# Reshaping a minibinder for a Suppressor of fused-like protein

We begin with a helical minibinder of 84 residues, modelled with its second helix lying against a strand and a helix of its target, a Suppressor of fused-like domain-containing protein from Pseudomonas. Nothing here has been measured: every structure and every effect on binding is a model's prediction.

The starting design: MQEKLVKALERLAEFARELGLDGEFEYMLEGAITLGADDIEEAEEAKERLLREVERARDYTPEQKRRLKERIEREFEELIREAR

The target: MTIPSEQCKAVAKHTLKIFGGELKVQAYYDDFKSLSIDLLTTRDSLHVGVKSIGTIGLSEIPLFDEDGEEFPTRIELCAGALTEEIFWENALASATFFIRKRQRAVMPGDVIAGIFNDYFKSPKMPHIYLTIPFMWNDSYFPQLVFSSLKINWLQCIAIYEEERLFIEKFGGDAFDDLLSDQEINTLDWNRLPVDFSRIN

The two are predicted to dock like this:
């Protein structure tokens, strides 16, 4: 067992305070075992049968903007899922490895394409959409300030290809409005895509 | 206190393996290490979390729960005593 960094301890305490419940931590590895990420999970705190998943350590990696300048904030990822959906931890880890390998800043509104293709032959929702966390603490996931670092959380939700295309054309804010207005259950792996005919 | 906590939790992991209980309990122990404990209050909180999780475990026999809880109490009593 390895002693965590002080930053990882702070991330874990912050995450647990927001998620609630009792934590477990497990390491996940990329295909070559060259990278790892610890995932913190809690169960049944939001709802019976629902787990909350958060990354511990992505925020130790500097990310860069299009101009090659270090982005002023760091990130961790989070997701809600049904407890029986064991693929979600692997999907979240894969998203982490994608971000870490590119070291390109990600923001609310970004999409990581095709993550779920590694876990299903033809998933209805193959992509991860990154947004401001809305499932915990009355839709408020506070920033963590650790020394001089500012750490934000991005929530991962699964989306359809046609939703990815809509986001590409109209932006994440427009898509977030559709999700909210139509009361889309983002935990439902079998949900229908957003109805684009009702754009206001 | 962090180094002593890790040593105590490593002994608990070994004990759990001797009982044949090395799956989910090891993830609970990794959780305790990840949170850490900087003072006695946090060590007490870590102990209480582990005791609750052992009690909730559906796959453990009553005897396994009893033995594991007794060992958790002993390891944390020693840890806390050394911190004073």
């Amino acid at each position: 067992m390895t002693i965590p960094s002080e930053q990882c301890k702070a991330v874990a305490k912050h995450t647990l305070k927001i998620f609630g419940g009792e934590l477990k931590v497990q390491a996940y590895y990329d295909d070559f075992k060259s990278l790892s990420i610890d995932l913190l999970t809690t169960r049944d705190s939001l709802h019976v049968g629902v787990k909350s998943i958060g990354t511990i350590g992505l925020s130790e990696i500097p990310l860069f903007d299009e101009d090659g300048e270090e982005f002023p904030t760091r990130i961790e990822l989070c997701a809600g899922a049904l407890t029986e959906e064991i693929f979600w931890e692997n999907a979240l880890a894969s998203a982490t490895f994608f971000i870490r390998k590119r070291q390109r800043a990600v923001m609310p509104g970004d999409v990581i394409a095709g993550i779920f293709n590694d876990y299903f032959k033809s998933p209805k929702m193959p992509h991860i959409y990154l947004t401001i966390p809305f499932m915990w603490n009355d839709s408020y996931f506070p920033q963590l300030v650790f020394s001089s670092l500012k750490i934000n959380w991005l929530q991962c939700i699964a989306i359809y290809e046609e939703e990815r295309l809509f986001i590409e054309k109209f932006g994440g804010d427009a898509f977030d409005d559709l999700l909210s207005d139509q009361e889309i259950n983002t935990l439902d792996w079998n949900r229908l895509p957003v109805d684009f005919s009702r754009i206001n | 206190m962090q180094e002593k906590l890790v040593k105590a939790l490593e002994r608990l992991a070994e004990f759990a393996r001797e009982l044949g209980l090395d799956g989910e309990f090891e993830y609970m122990l990794e959780g305790a290490i990840t949170l850490g404990a900087d003072d006695i209050e946090e060590a007490e909180e870590a102990k209480e979390r582990l005791l609750r999780e052992v009690e909730r475990a559906r796959d453990y026999t009553p005897e396994q729960k009893r033995r594991l809880k007794e060992r958790i109490e002993r390891e944390f009593e020693e840890l806390i005593r050394e911190a004073r």

Residues belong to the binder unless I assign them to the target. In helix 2, Y27 makes a backbone hydrogen bond with target V25, and L35 rests against target A12, K13, L16 and L23. Helix 1 covers the target's N-terminus, while helix 3 forms salt bridges with target K13 and E22. Each mutant is built on, and compared with, the best so far, which we call the working design.

## V6I and R52A

V6, in helix 1, grazes target M1 and I3, and R52, in helix 3, pairs with target E22. With both swapped, predicted affinity is lower. I6 sits more snugly, but A52 has no steady partner, and R49 also loses its bridge to target E22. The lost charge pairs probably outweigh the added packing.

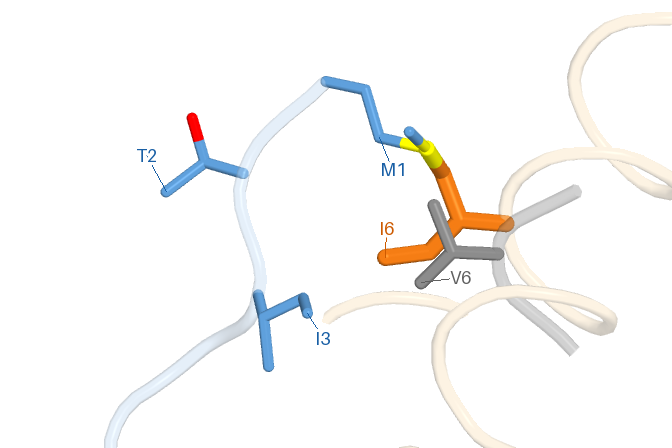
V6I beside target M1, T2 and I3, with the old side chain gray, the new one orange and target residues blue. Only one of the repeated predictions is pictured each time, with dashes for its possible hydrogen bonds; the text counts only contacts that most of the models share.

## Q2N

Q2, at the start of helix 1, leans on target I3. Shortening it by one methylene gives much lower predicted affinity. N2 keeps no steady contact and the binder sits differently, so glutamine's reach may help position this helix.

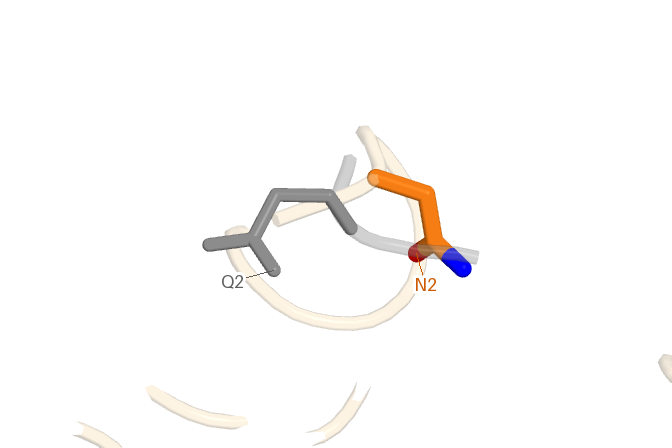
Q2N, with the old binder laid onto the mutant's pose.

## G36W and R52H

G36, in the loop after helix 2, skims target K9, while R52 bridges to target E22. Predicted affinity comes out far lower, and the model cannot place the binder reliably. Tryptophan may crowd the loop, and histidine, mostly uncharged, is a poor substitute for arginine.

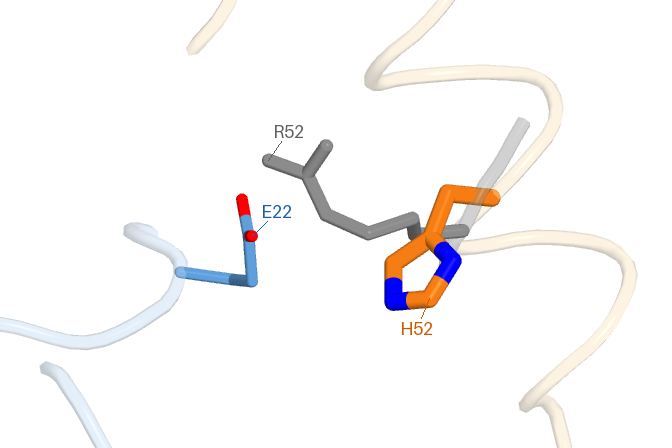
R52H and target E22.

## E24I and D38K

E24, in helix 2, pairs with target K24. The binder's loop residue D38 pairs with target K9, though it also lies near the like charge of target E6. This mutant has much lower predicted affinity and no dependable placement. Both swaps remove a partner for a target lysine, and K38 may add repulsion.

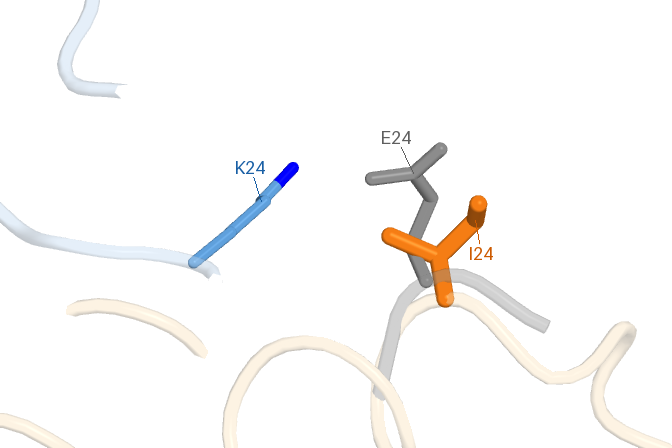
E24I near target K24, with the mutant laid onto the working design's pose.

## E30Y

E30, in helix 2, lies against target M1 and V25. With tyrosine here, predicted affinity is higher. Y30 contacts target V25, Q26 and D38, all in strands, and hydrogen bonds to that aspartate. A neutral ring bearing a hydrogen bond donor plausibly suits this partly greasy, partly acidic patch better than a carboxylate. E30Y enters the working design.

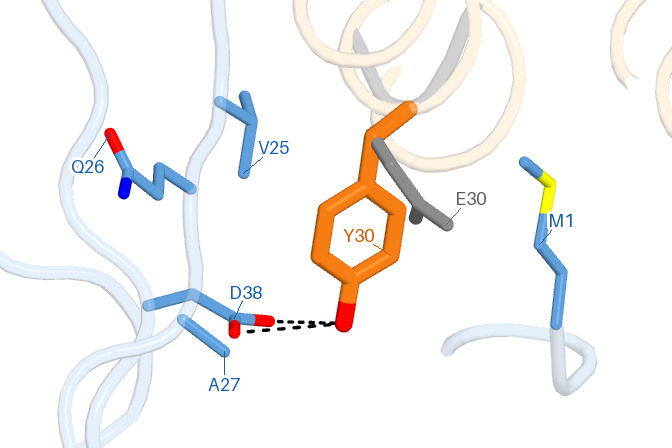
E30Y among target M1, V25, Q26, A27 and D38.

## M28Q and I33L

Staying in helix 2, M28 touches target K24, and I33 touches target M1. The pair yields higher predicted affinity, and both swaps are kept. Q28 retains its contact, L33 adds target P4, and elsewhere L9 meets target M1 and R49 meets target L23. The binder seems to settle more closely, though we cannot credit either swap alone.

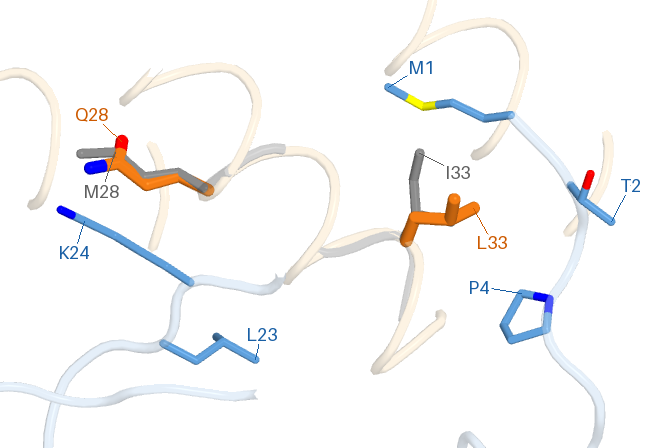
I33L and M28Q with target M1, T2, P4, L23 and K24.

## Q2E and L29H

Q2 now only brushes target I3 and K9, and L29, in helix 2, brushes target M1. Predicted affinity is much lower, with the binder's position left uncertain. Such faint contacts do not explain so large a loss.

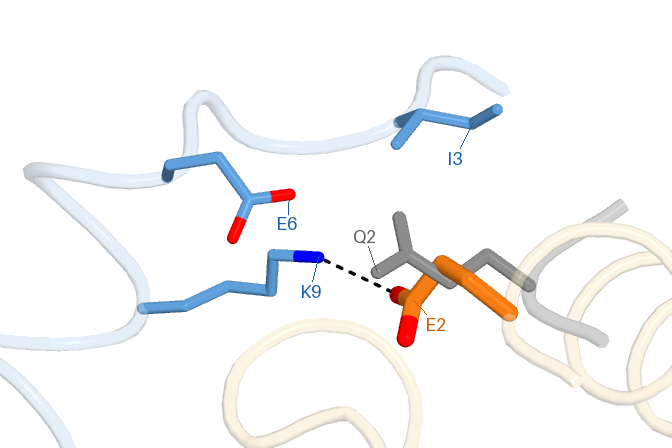
Q2E with target I3, E6 and K9.

## L9F and E53R

L9, in helix 1, contacts target M1, and E53, in helix 3, sits against another acid, target E22. The result is far lower predicted affinity. Locally things look fine: F9 still meets target M1, and R53 touches target E22 and hydrogen bonds to the backbone of target L23. But E10 loses its hold on target M1, and binder D38 loses a salt bridge to target K13. Those distant losses may be the cost.

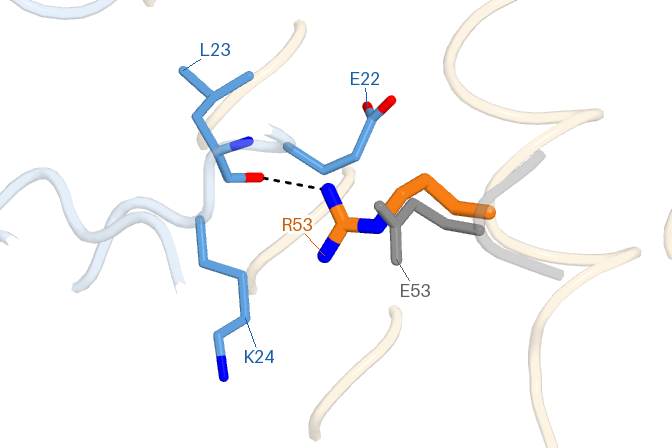
E53R beside target E22, L23 and K24.

## L29V and Y30F

L29 is in marginal contact with target M1, while Y30 lies on target V25 and Q26 and hydrogen bonds to target D38. Here predicted affinity is lower. V29 gains a firmer contact with target M1 as L9 loses its own, and F30 keeps only target V25. That suggests the hydroxyl anchors the ring, although V29 may share responsibility.

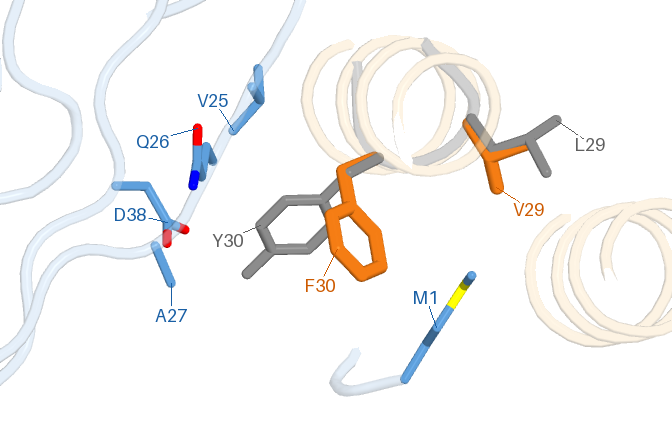
Y30F and L29V with target M1, V25, Q26, A27 and D38.

## L29F and L35P

L29 skims target M1, and L35, ending helix 2, nestles among target A12, K13, L16 and L23. These swaps leave predicted affinity much lower, and no trustworthy arrangement emerges. Proline probably gives up leucine's packing and distorts the helix end, but the effect of F29 cannot be separated.

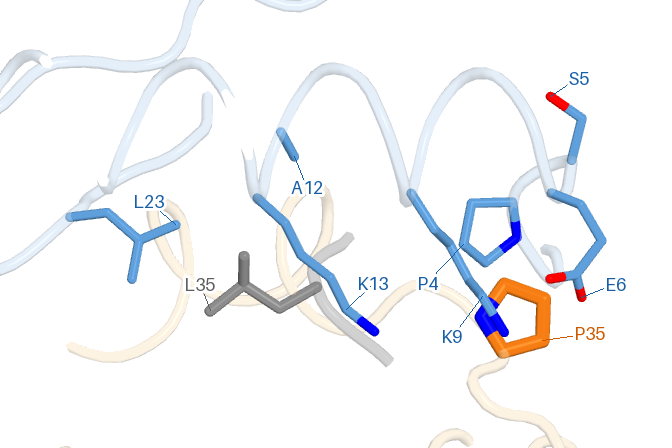
L35P laid onto the working design's pose, with target P4, S5, E6, K9, A12, K13 and L23.

## R49P

R49, in helix 3, bridges to target E22 and rests on target L23. Predicted affinity is far lower with proline. P49 hardly reaches target E22, and binder D38 and E42 both lose their bridges to target K13. Lacking a backbone amide hydrogen, proline likely disturbs the helix as well as removing the charge.

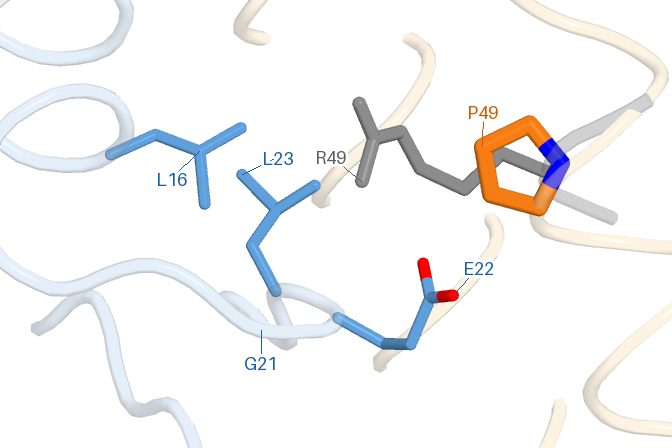
R49P near target L16, G21, E22 and L23.

## G31F

G31, in helix 2, makes light contact with target L23 and V25. Adding a ring makes predicted affinity much lower, and the model finds no convincing fit. The helix probably passes too close to the target here to leave room for one.

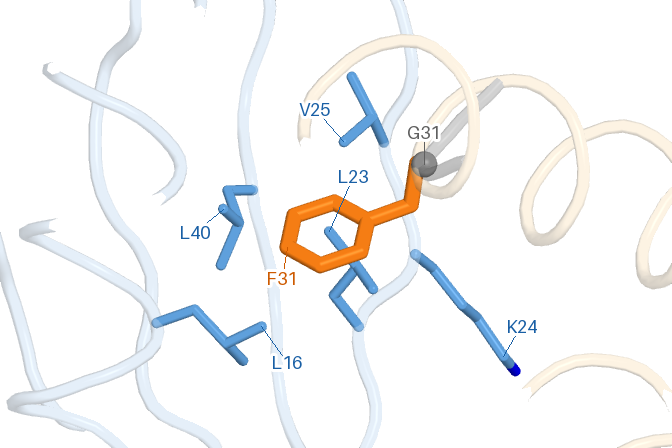
G31F laid onto the working design's pose, with target L16, L23, K24, V25 and L40.

## G31F and G36S

Now the same swap, facing target L23 and V25, comes with serine at G36, which grazes target K9. Predicted affinity is again far lower and the placement doubtful. The loop swap apparently does not relieve the presumed crowding.

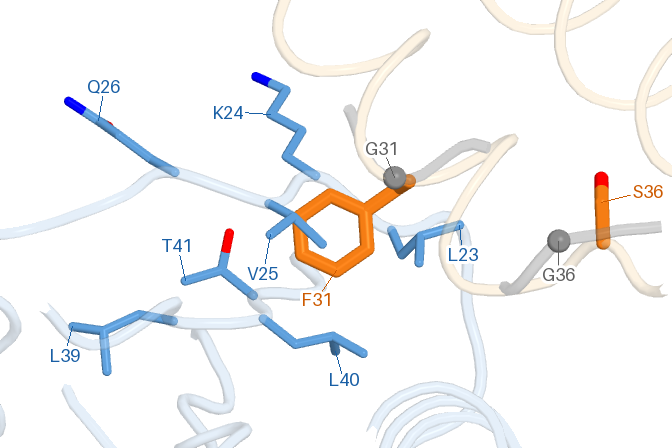
G31F and G36S laid onto the working design's pose, with target L23, K24, V25, Q26, L39, L40 and T41.

## L33Y and L35Y

L33 covers target M1 and P4, and L35 occupies the patch around target L16 and L23. Two tyrosines bring much lower predicted affinity, without a well-defined complex. One or both sites may be too tight for a hydroxyl-tipped ring.

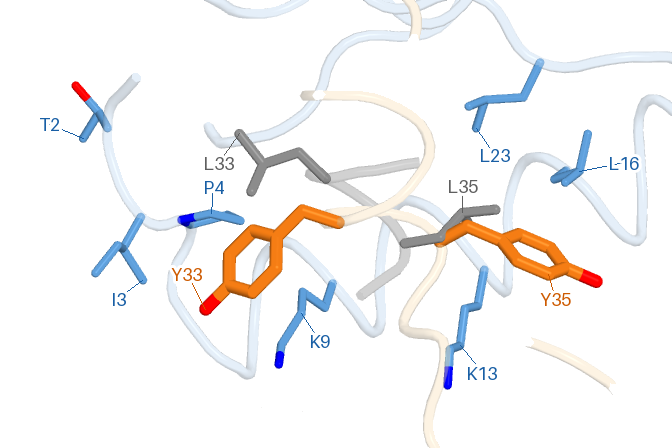
L35Y and L33Y with target T2, I3, P4, K9, K13, L16 and L23.

## G31P

We return to G31 and its slight contact with target L23 and V25. With proline, predicted affinity is far lower. P31 does press on target L23, but Y27 loses its backbone hydrogen bond to target V25, and E24 its bridge to target K24. Like phenylalanine, proline may prevent a close approach to the strand, and it may also bend the helix.

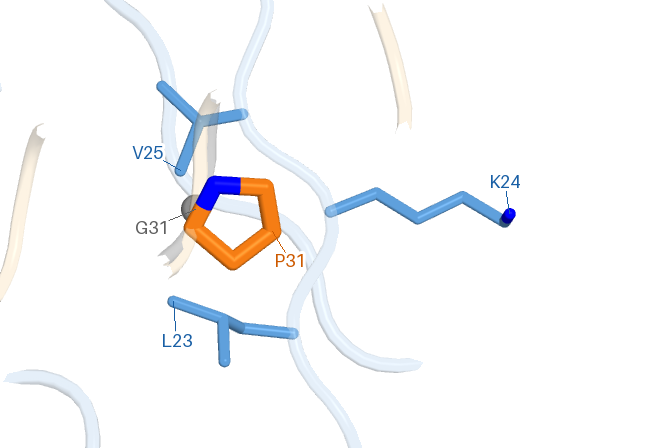
G31P against target L23, K24 and V25.

## T34F and L35I

T34, in helix 2, touches only target V25, while L35 spans target A12, K13, L16 and L23. Predicted affinity is much higher, and both swaps join the working design. F34 reaches target P4, C8, A12, V25, D38 and I56, while I35 keeps target L16 and L23. Some contacts go, including the packing of E10 and L33 against target M1. The ring appears to fill a largely hydrophobic pocket between the target's helix and strands, though I35 may contribute too.

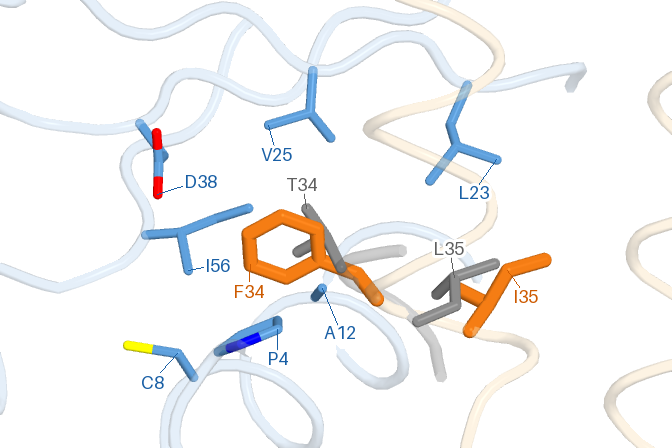
T34F and L35I with target P4, C8, A12, L23, V25, D38 and I56.

## F34L and R49A

F34 sits in that pocket, and R49 now bridges to target E22 and hydrogen bonds to the backbone of target G21. Trimming both gives lower predicted affinity. L34 touches target P4, K9, A12 and V25 but misses target C8, D38 and I56. A49 scarcely meets target E22, and Y30 loses its hydrogen bond. Shallower filling and lost polar contacts could each matter.

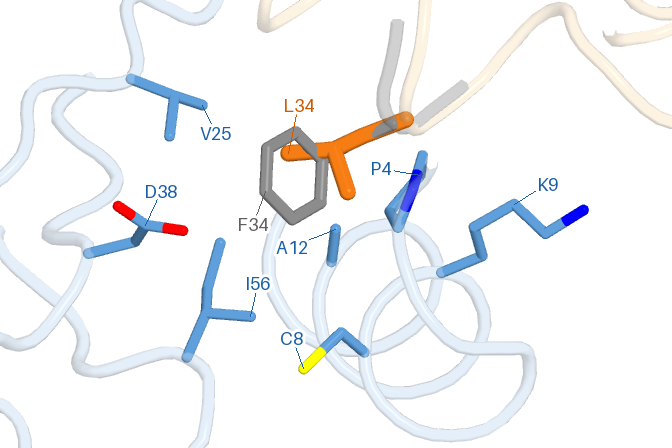
F34L with target P4, C8, K9, A12, V25, D38 and I56.

## What this target wants from a binder

The best design overall carries M28Q, E30Y, I33L, T34F and L35I. Its interface is modelled with confidence, and its predicted affinity is much higher than at the start.

Its sequence: MQEKLVKALERLAEFARELGLDGEFEYQLYGALFIGADDIEEAEEAKERLLREVERARDYTPEQKRRLKERIEREFEELIREAR

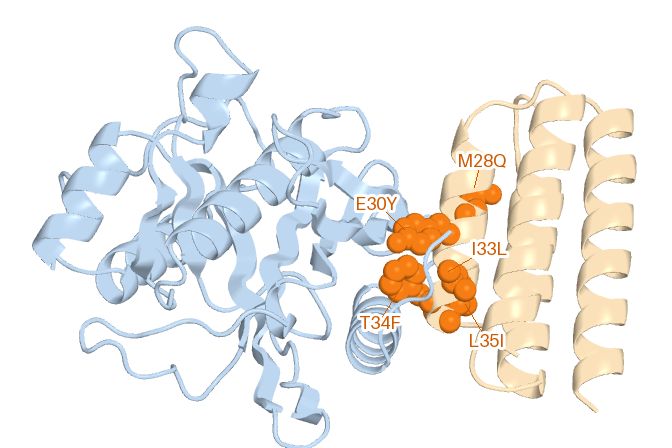
The final complex, with the target pale blue, the binder pale orange and the changed side chains as orange spheres.

The predictions favor an interface carried by helix 2: an aromatic ring at 34 reaching toward target C8 and I56, tyrosine at 30 bonding to target D38, and aliphatic side chains at 33 and 35. Y27, never varied, holds the strand at target V25, apparently helped by glycine at 31.

Around that core, they favor complementary charges: acids at 24, 38 and 42 facing the target's lysines, and arginines at 49 and 52 facing target E22. Along the target's N-terminus, they favor keeping Q2, V6 and L9.

They disfavor proline in the contacting helices, bulk at 31, paired tyrosines at 33 and 35, and the removal of salt bridges, although several of these lessons rest on double swaps. A new contact appears to help only when the main anchors stay in place.